# Substitutions in a nanobody against a FimD/PapC domain

The target is a FimD/PapC C-terminal domain-containing protein from Vitreoscilla massiliensis.

Target sequence: MAPYSGAAVKVKFETKRGYPVLISLAPEVSLPLGAEVLDENNEVVGMVGQGNQLYVRVSKVQGVLRIANAACKIVYDISDVSEQDQLIRLRGVCRNEEA

Starting nanobody, numbered sequentially along the chain: QVQLVESGGGLVQAGGSLRLSCAASGATSRIKITTWFRQAPGKEREFVAAVYFGLGETTYLPSVKGRFTISRDNAKNTVYLQMSSLKPEDTAVYYCGGLRRGVDSDPESVNYWGQGTQVTVSS

Computed backbone of the complex, before any changes:
């Protein structure tokens, strides 16, 4: 394949913005409003909002989240997503971590 | 398209064991999560266990954790649910579900369902 001489090689700009995700957790779980949501590296990726909604921006298409000071583990997979800037809406349940 | 076929159900006495299988065929690369649900008569489908194919993470309903183990055989495109220490309360039709994305517990997020396999635990 050779580009036409007047057609520049398309310059690709890679942006590392992560994936915005809204996770709505079942109402049977009482979560502290404003609690930090952490990734596997203990880095804050978001927070608990009203109505048991987690507002997060994750850097990986698969991962594990936990909520600070709560027994709440969330495993997710969004590897079917094609664009980083679309809000991804998921529904789920907290999984308690065993001590 | 994707087909999921459960097998391994049956009648077992309390305290016994069964291994369920969920064999996937077709465009199976679309499945990222396999989840087992169960449904007892007159009840809604209840999450039992899930395996996430990318990370290898597993999740369980609290009442089955320690008794059930979910696992995957990539070469056979098959997910297993090993059930031990069975109780009459585990009696249900067990369904496997395949998800293209999401979190494992929501039946409305399941993209592909199997036909179900009956598990009956007698006291």

Nothing here is measured: all structures and effects on binding are a model's predictions.

## 1. E108->W

Problem. The template, meaning the best design so far, is initially the starting nanobody. Does binding get worse or better with E108->W in its CDR3?

Solution. Worse, the model predicts. Binder E108 forms a salt bridge with target R91, whereas the mutant has no reliable pose. Trading the negative charge for a bulky ring probably costs that attraction.

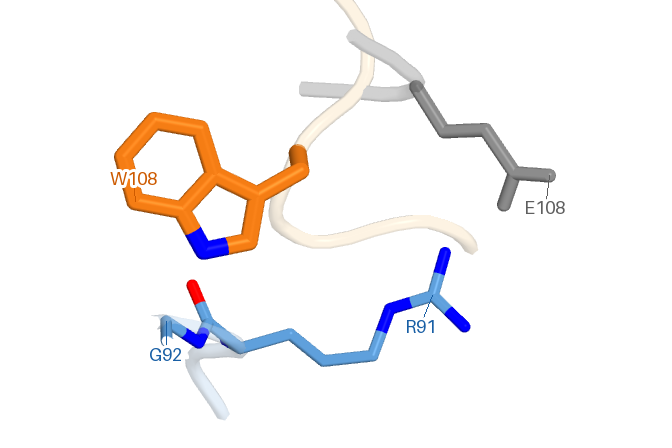
E108->W laid onto the template's pose near target R91 and G92, with the old side chain gray, the new one orange and target residues blue. The close-ups each come from a single predicted structure, whose polar contacts are dashed; the discussion ignores those that don't recur across predictions.

## 2. S105->R

Problem. Would the CDR3 mutant S105->R bind less well than the template?

Solution. Yes, it is predicted to bind less well. The serine rests against target V93 and hydrogen-bonds to its backbone. The mutant cannot be placed confidently; arginine may be too long here, or be repelled by target R95.

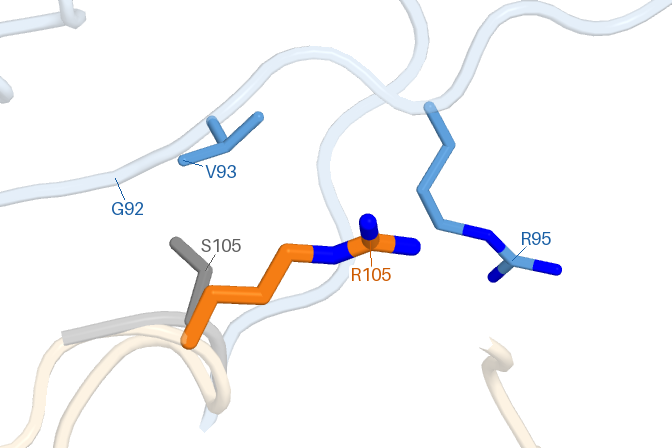
S105->R beside target G92, V93 and R95.

## 3. I33->V, Y52->G and G54->N

Problem. True or false: with I33->V in CDR1, plus Y52->G and G54->N in CDR2, the nanobody no longer binds as well as the template.

Solution. True; predicted binding is far weaker. In the template, I33 touches target D77, G54 grazes target Q62 and D77, and Y52 lies along target V75, Y76 and D77, hydrogen-bonding to the V75 backbone. No convincing complex emerges for the mutant. Losing the ring is a plausible cause, but the substitutions are not separated.

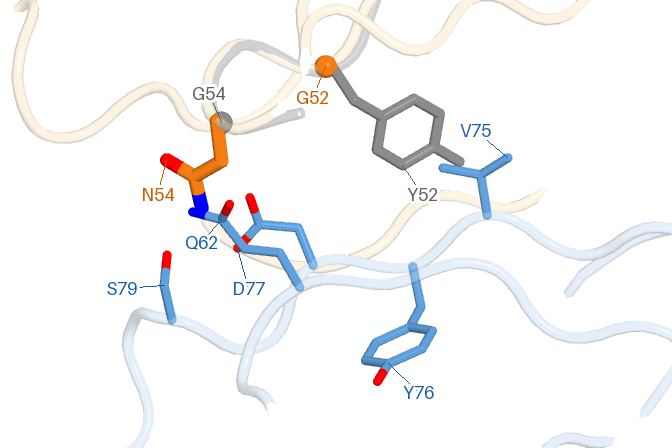
Y52->G and G54->N on the template's pose, near target Q62, V75, Y76 and D77.

## 4. I33->K and R101->W

Problem. Does binding get worse or better with I33->K in CDR1 and R101->W in CDR3?

Solution. Far worse, by prediction. Binder I33 contacts target D77, and binder R101 forms a salt bridge with target D80. Lysine might seem suited to this acidic patch, yet the mutant's placement is uncertain. Either substitution could be responsible.

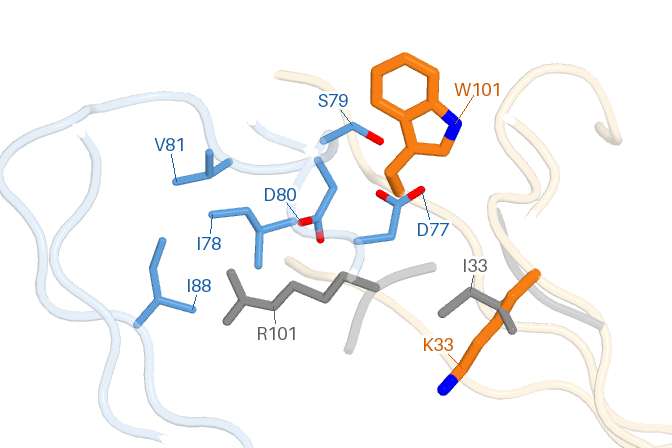
I33->K and R101->W on the template's pose, near target D77 and D80.

## 5. V103->P and D106->Y

Problem. Would a mutant with V103->P and D106->Y in CDR3 bind less well than the template?

Solution. No, it is expected to bind better, and it becomes the template. Proline keeps valine's contacts with target I74 and G92, leaves Y76 and reaches L90 and R91. Tyrosine gives up aspartate's salt bridge to target R91 but lies across R91, G92 and V93, hydrogen-bonding to the G92 backbone.

Together, the substitutions seem to cover this strand well enough to outweigh losses elsewhere: binder T59 leaves target V75, and binder S105 loses its hydrogen bond to target V93.

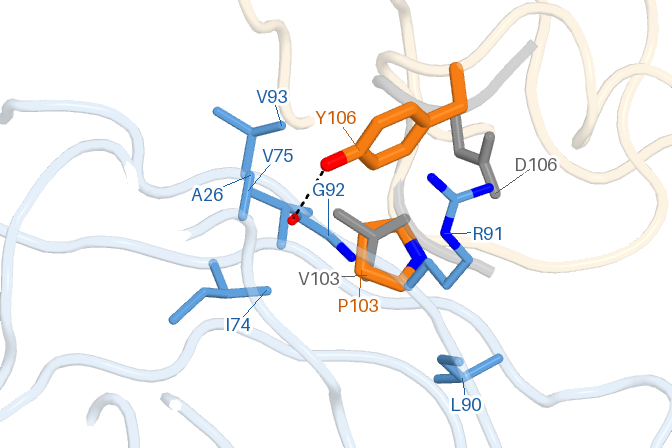
V103->P and D106->Y with target I74, L90, R91, G92 and V93.

## 6. Y52->T and E108->D

Problem. True or false: with Y52->T in CDR2 and E108->D in CDR3, binding falls below the template's.

Solution. True, computed binding falls a long way, and no dependable pose remains. Binder E108 now only brushes target R91, while binder Y52 lies against target V75 and Y76 and bonds to the V75 backbone. Threonine may be too small to replace the ring, though this mutant alone cannot establish that.

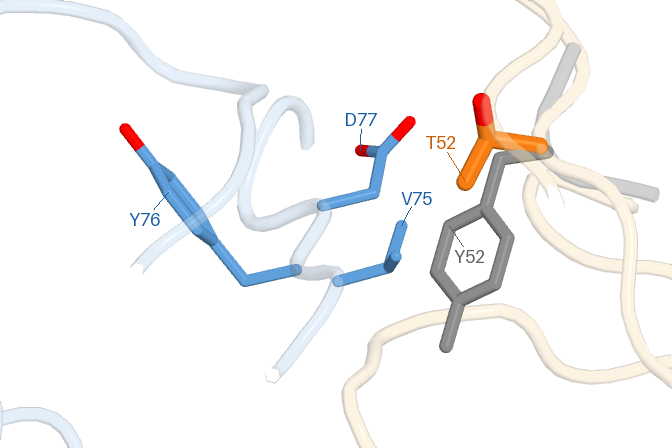
Y52->T beside target V75, Y76 and D77.

## 7. Y106->R

Problem. Is binding worse or better with Y106->R in CDR3?

Solution. Far worse, according to the model, which cannot settle on a pose. The tyrosine covers target R91, G92 and V93. Arginine removes that ring and puts a positive charge near target R91, probably adding repulsion to lost packing.

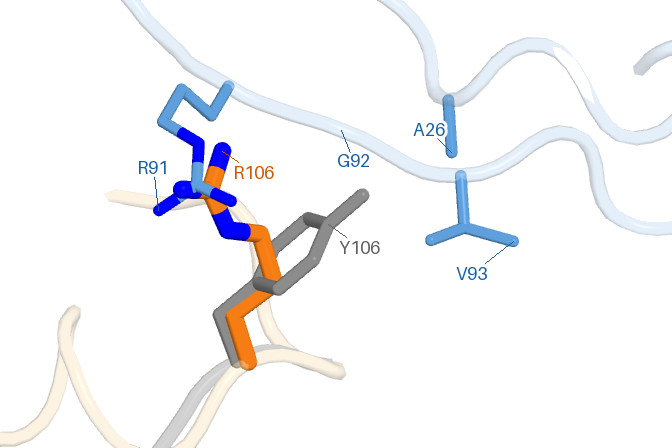
Y106->R on the template's pose, near target R91, G92 and V93.

## 8. G102->R

Problem. Would the CDR3 mutant G102->R bind less well than the template?

Solution. Yes, far less well in the prediction. Binder G102 makes a backbone-to-backbone hydrogen bond with target D77. So close an approach probably leaves no room for a large side chain, and the mutant has no trustworthy pose.

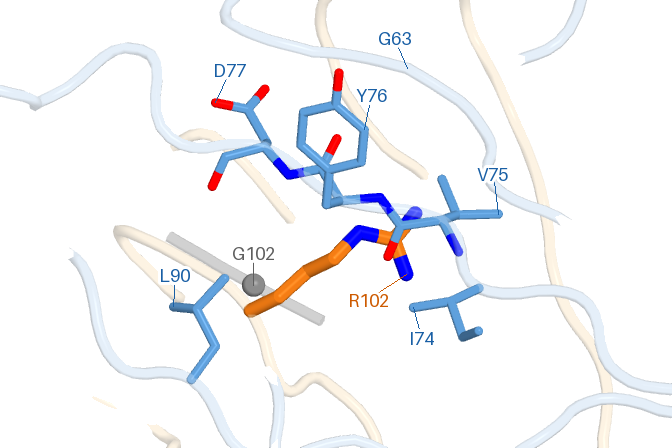
G102->R on the template's pose, near target V75, Y76, D77 and L90.

## 9. E108->D

Problem. True or false: with E108->D alone in CDR3, the nanobody no longer binds as well as the template.

Solution. False; modelled binding improves, and the substitution is kept. Where glutamate only skims target R91, the shorter aspartate forms a salt bridge, perhaps because it positions the same charge better. This also points to Y52->T as the harmful substitution in mutant 6.

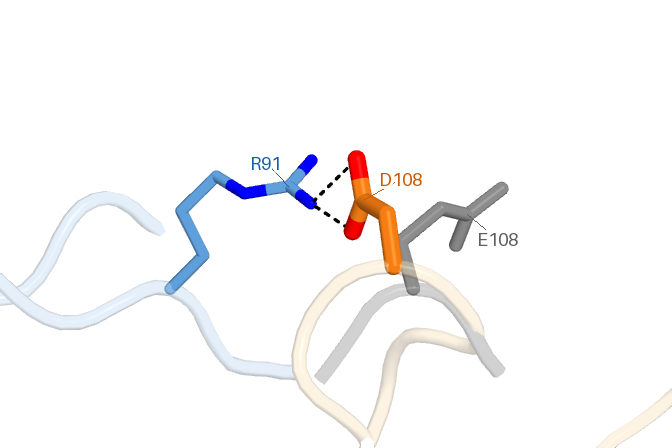
E108->D beside target R91.

## 10. T34->M, L55->I and S109->D

Problem. Does binding get worse or better with T34->M in CDR1, L55->I in CDR2 and S109->D in CDR3?

Solution. Better, the model predicts, and all three enter the template. Binder position 34 makes no lasting target contact before or after, and isoleucine meets target Q62 and G63 as leucine does. Binder D109 turns serine's faint contact with target R91 into a salt bridge, taking over from binder D108. Meanwhile, binder R30 replaces R101 as the salt-bridge partner of target D80. The new pairings may help, but no single substitution can be credited.

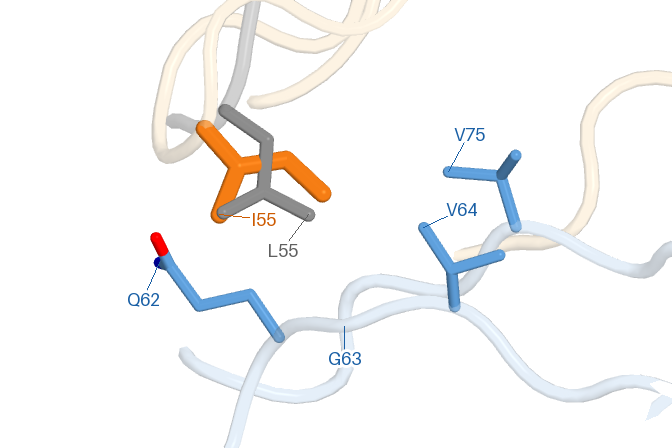
L55->I beside target Q62, G63, V64 and V75.

## 11. R30->N, K32->Q and Y52->V

Problem. Would R30->N and K32->Q in CDR1, with Y52->V in CDR2, weaken binding relative to the template?

Solution. Yes, predicted binding is much weaker, with no clear pose. Binder R30 pairs with target D80, binder K32 touches target D77 and D80, and binder Y52 covers target V75 and Y76. The mutant removes both the ring and positive charges facing an acidic patch; either loss could matter.

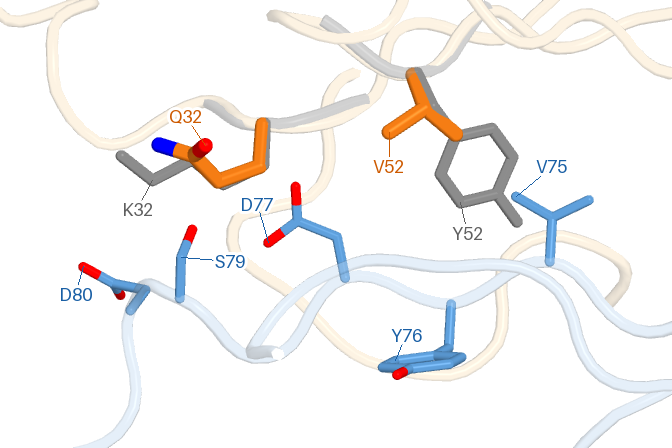
Y52->V and K32->Q on the template's pose, near target V75, Y76, D77 and D80.

## 12. Y52->F

Problem. True or false: with Y52->F in CDR2, the nanobody no longer matches the template's binding.

Solution. False; it is expected to bind about as well, and the template keeps tyrosine. Phenylalanine still lies against target V75 and Y76 but cannot hydrogen-bond to the V75 backbone. Binder S105 also loses its bond to target V93. Given the mutants carrying glycine, threonine or valine at 52, the ring appears to matter more than its hydroxyl.

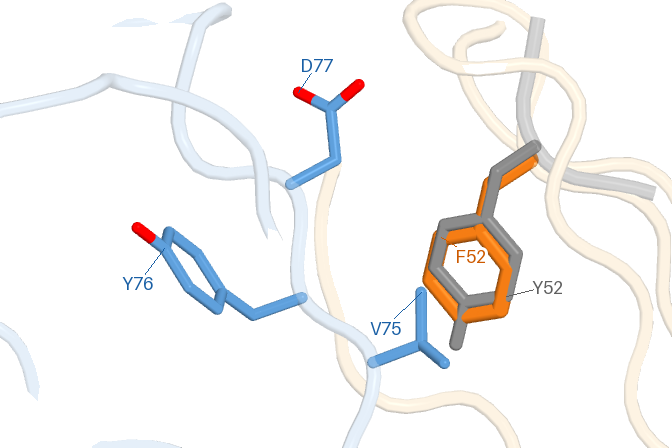
Y52->F beside target V75, Y76 and D77.

## 13. S105->Q

Problem. Is binding worse or better with S105->Q in CDR3?

Solution. Worse, by prediction. In this template, the serine hydrogen-bonds to target R95 and the V93 backbone. Glutamine keeps the R95 bond and still touches V93, but loses the backbone bond. Binder P103 also leaves target I74, and target D80 switches from binder R30 to R101.

Mutant 12 tolerates losing the same backbone bond, so crowding by a longer side chain is a likelier explanation, and it also fits S105->R.

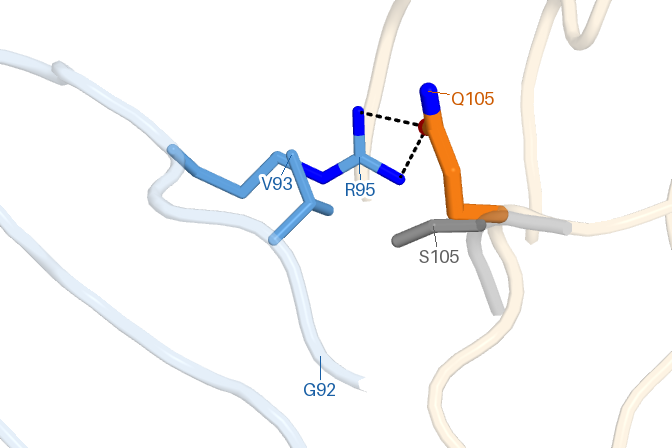
S105->Q beside target G92, V93 and R95.

## 14. P103->V, Y106->D and D108->E

Problem. Would the CDR3 reversions P103->V, Y106->D and D108->E make the nanobody bind less well than the template?

Solution. Yes, far less well, the model predicts. Valine trades target R91 for Y76, and aspartate loses tyrosine's packing and its bond to the target G92 backbone. Binder R30 also leaves target D80, which binder R101 now touches. Binder D106 and E108 both form salt bridges with target R91, suggesting that added charge pairs cannot replace a close fit here.

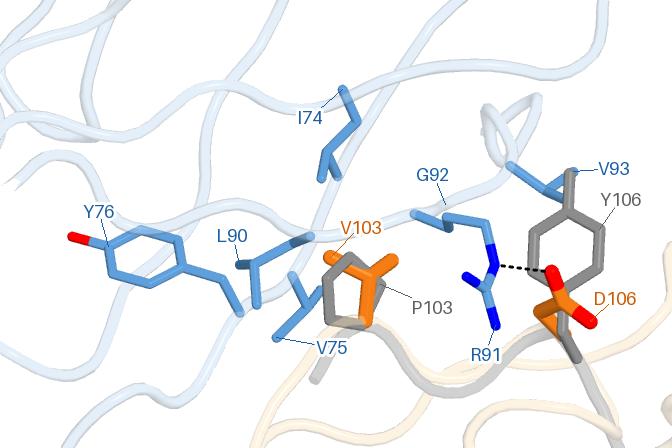
P103->V and Y106->D with target I74, Y76, R91 and G92.

## 15. L99->K

Problem. True or false: with L99->K in CDR3, binding falls below the template's.

Solution. False; computed binding is about the same, and the template stays. Neither side chain contacts the target steadily. Binder P103 slips off target R91, and binder R101 replaces R30 at target D80, suggesting that either arginine can serve there.

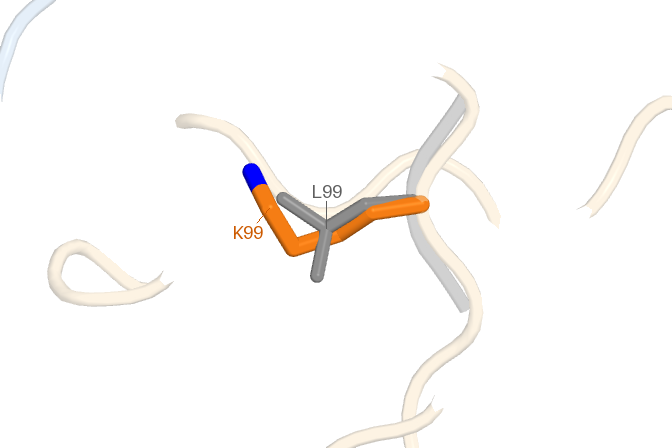
L99->K, with no target residue close enough to be drawn.

## 16. Y106->D

Problem. Does binding get worse or better with Y106->D alone in CDR3?

Solution. Far worse in the model, with no reliable pose. The substitution removes the tyrosine that covers target R91, G92 and V93 and bonds to the G92 backbone. Since both aspartate and arginine fare badly, tyrosine's fit seems more useful here than either charge.

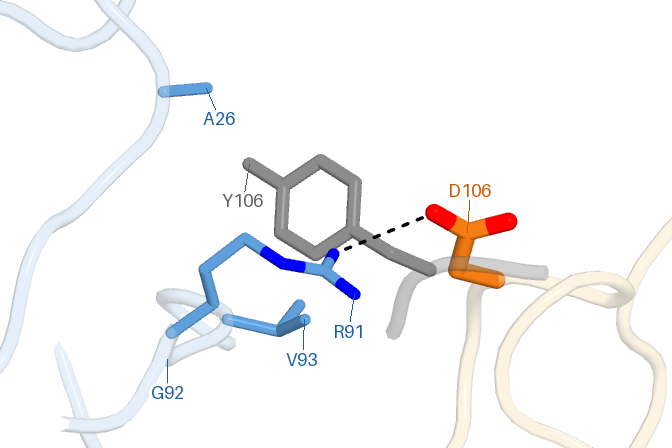
Y106->D beside target A26, R91, G92 and V93.

## What this target wants from a binder

The best design is mutant 10, predicted to bind far better than the start, with a confidently modelled interface. It carries T34->M, L55->I, V103->P, D106->Y, E108->D and S109->D.

Final sequence: QVQLVESGGGLVQAGGSLRLSCAASGATSRIKIMTWFRQAPGKEREFVAAVYFGIGETTYLPSVKGRFTISRDNAKNTVYLQMSSLKPEDTAVYYCGGLRRGPDSYPDDVNYWGQGTQVTVSS

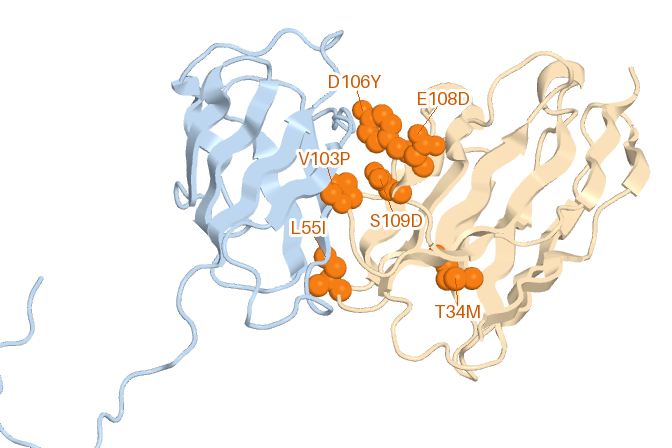
The final complex, with the target pale blue, the binder pale orange and side chains that differ from the start as orange spheres.

The predictions favor aromatic rings against the target's strands: tyrosine or phenylalanine at binder position 52, over target V75 and Y76, and tyrosine at binder position 106, over target R91 to V93. They also favor compact CDR3 residues where the chains come close: glycine at 102, serine at 105 and proline at 103, although the proline is never tested alone.

Around this core, the favored design matches charges. Binder R30 and K32 face the acidic patch of target D77 and D80, and aspartate at binder position 108 or 109 pairs with target R91. Binder E57 and D104 form salt bridges with target K73 and R95, respectively, but are never varied.

The predictions argue against small side chains at binder position 52, long ones at 102 or 105, a charge in place of the ring at 106, and tryptophan at 108.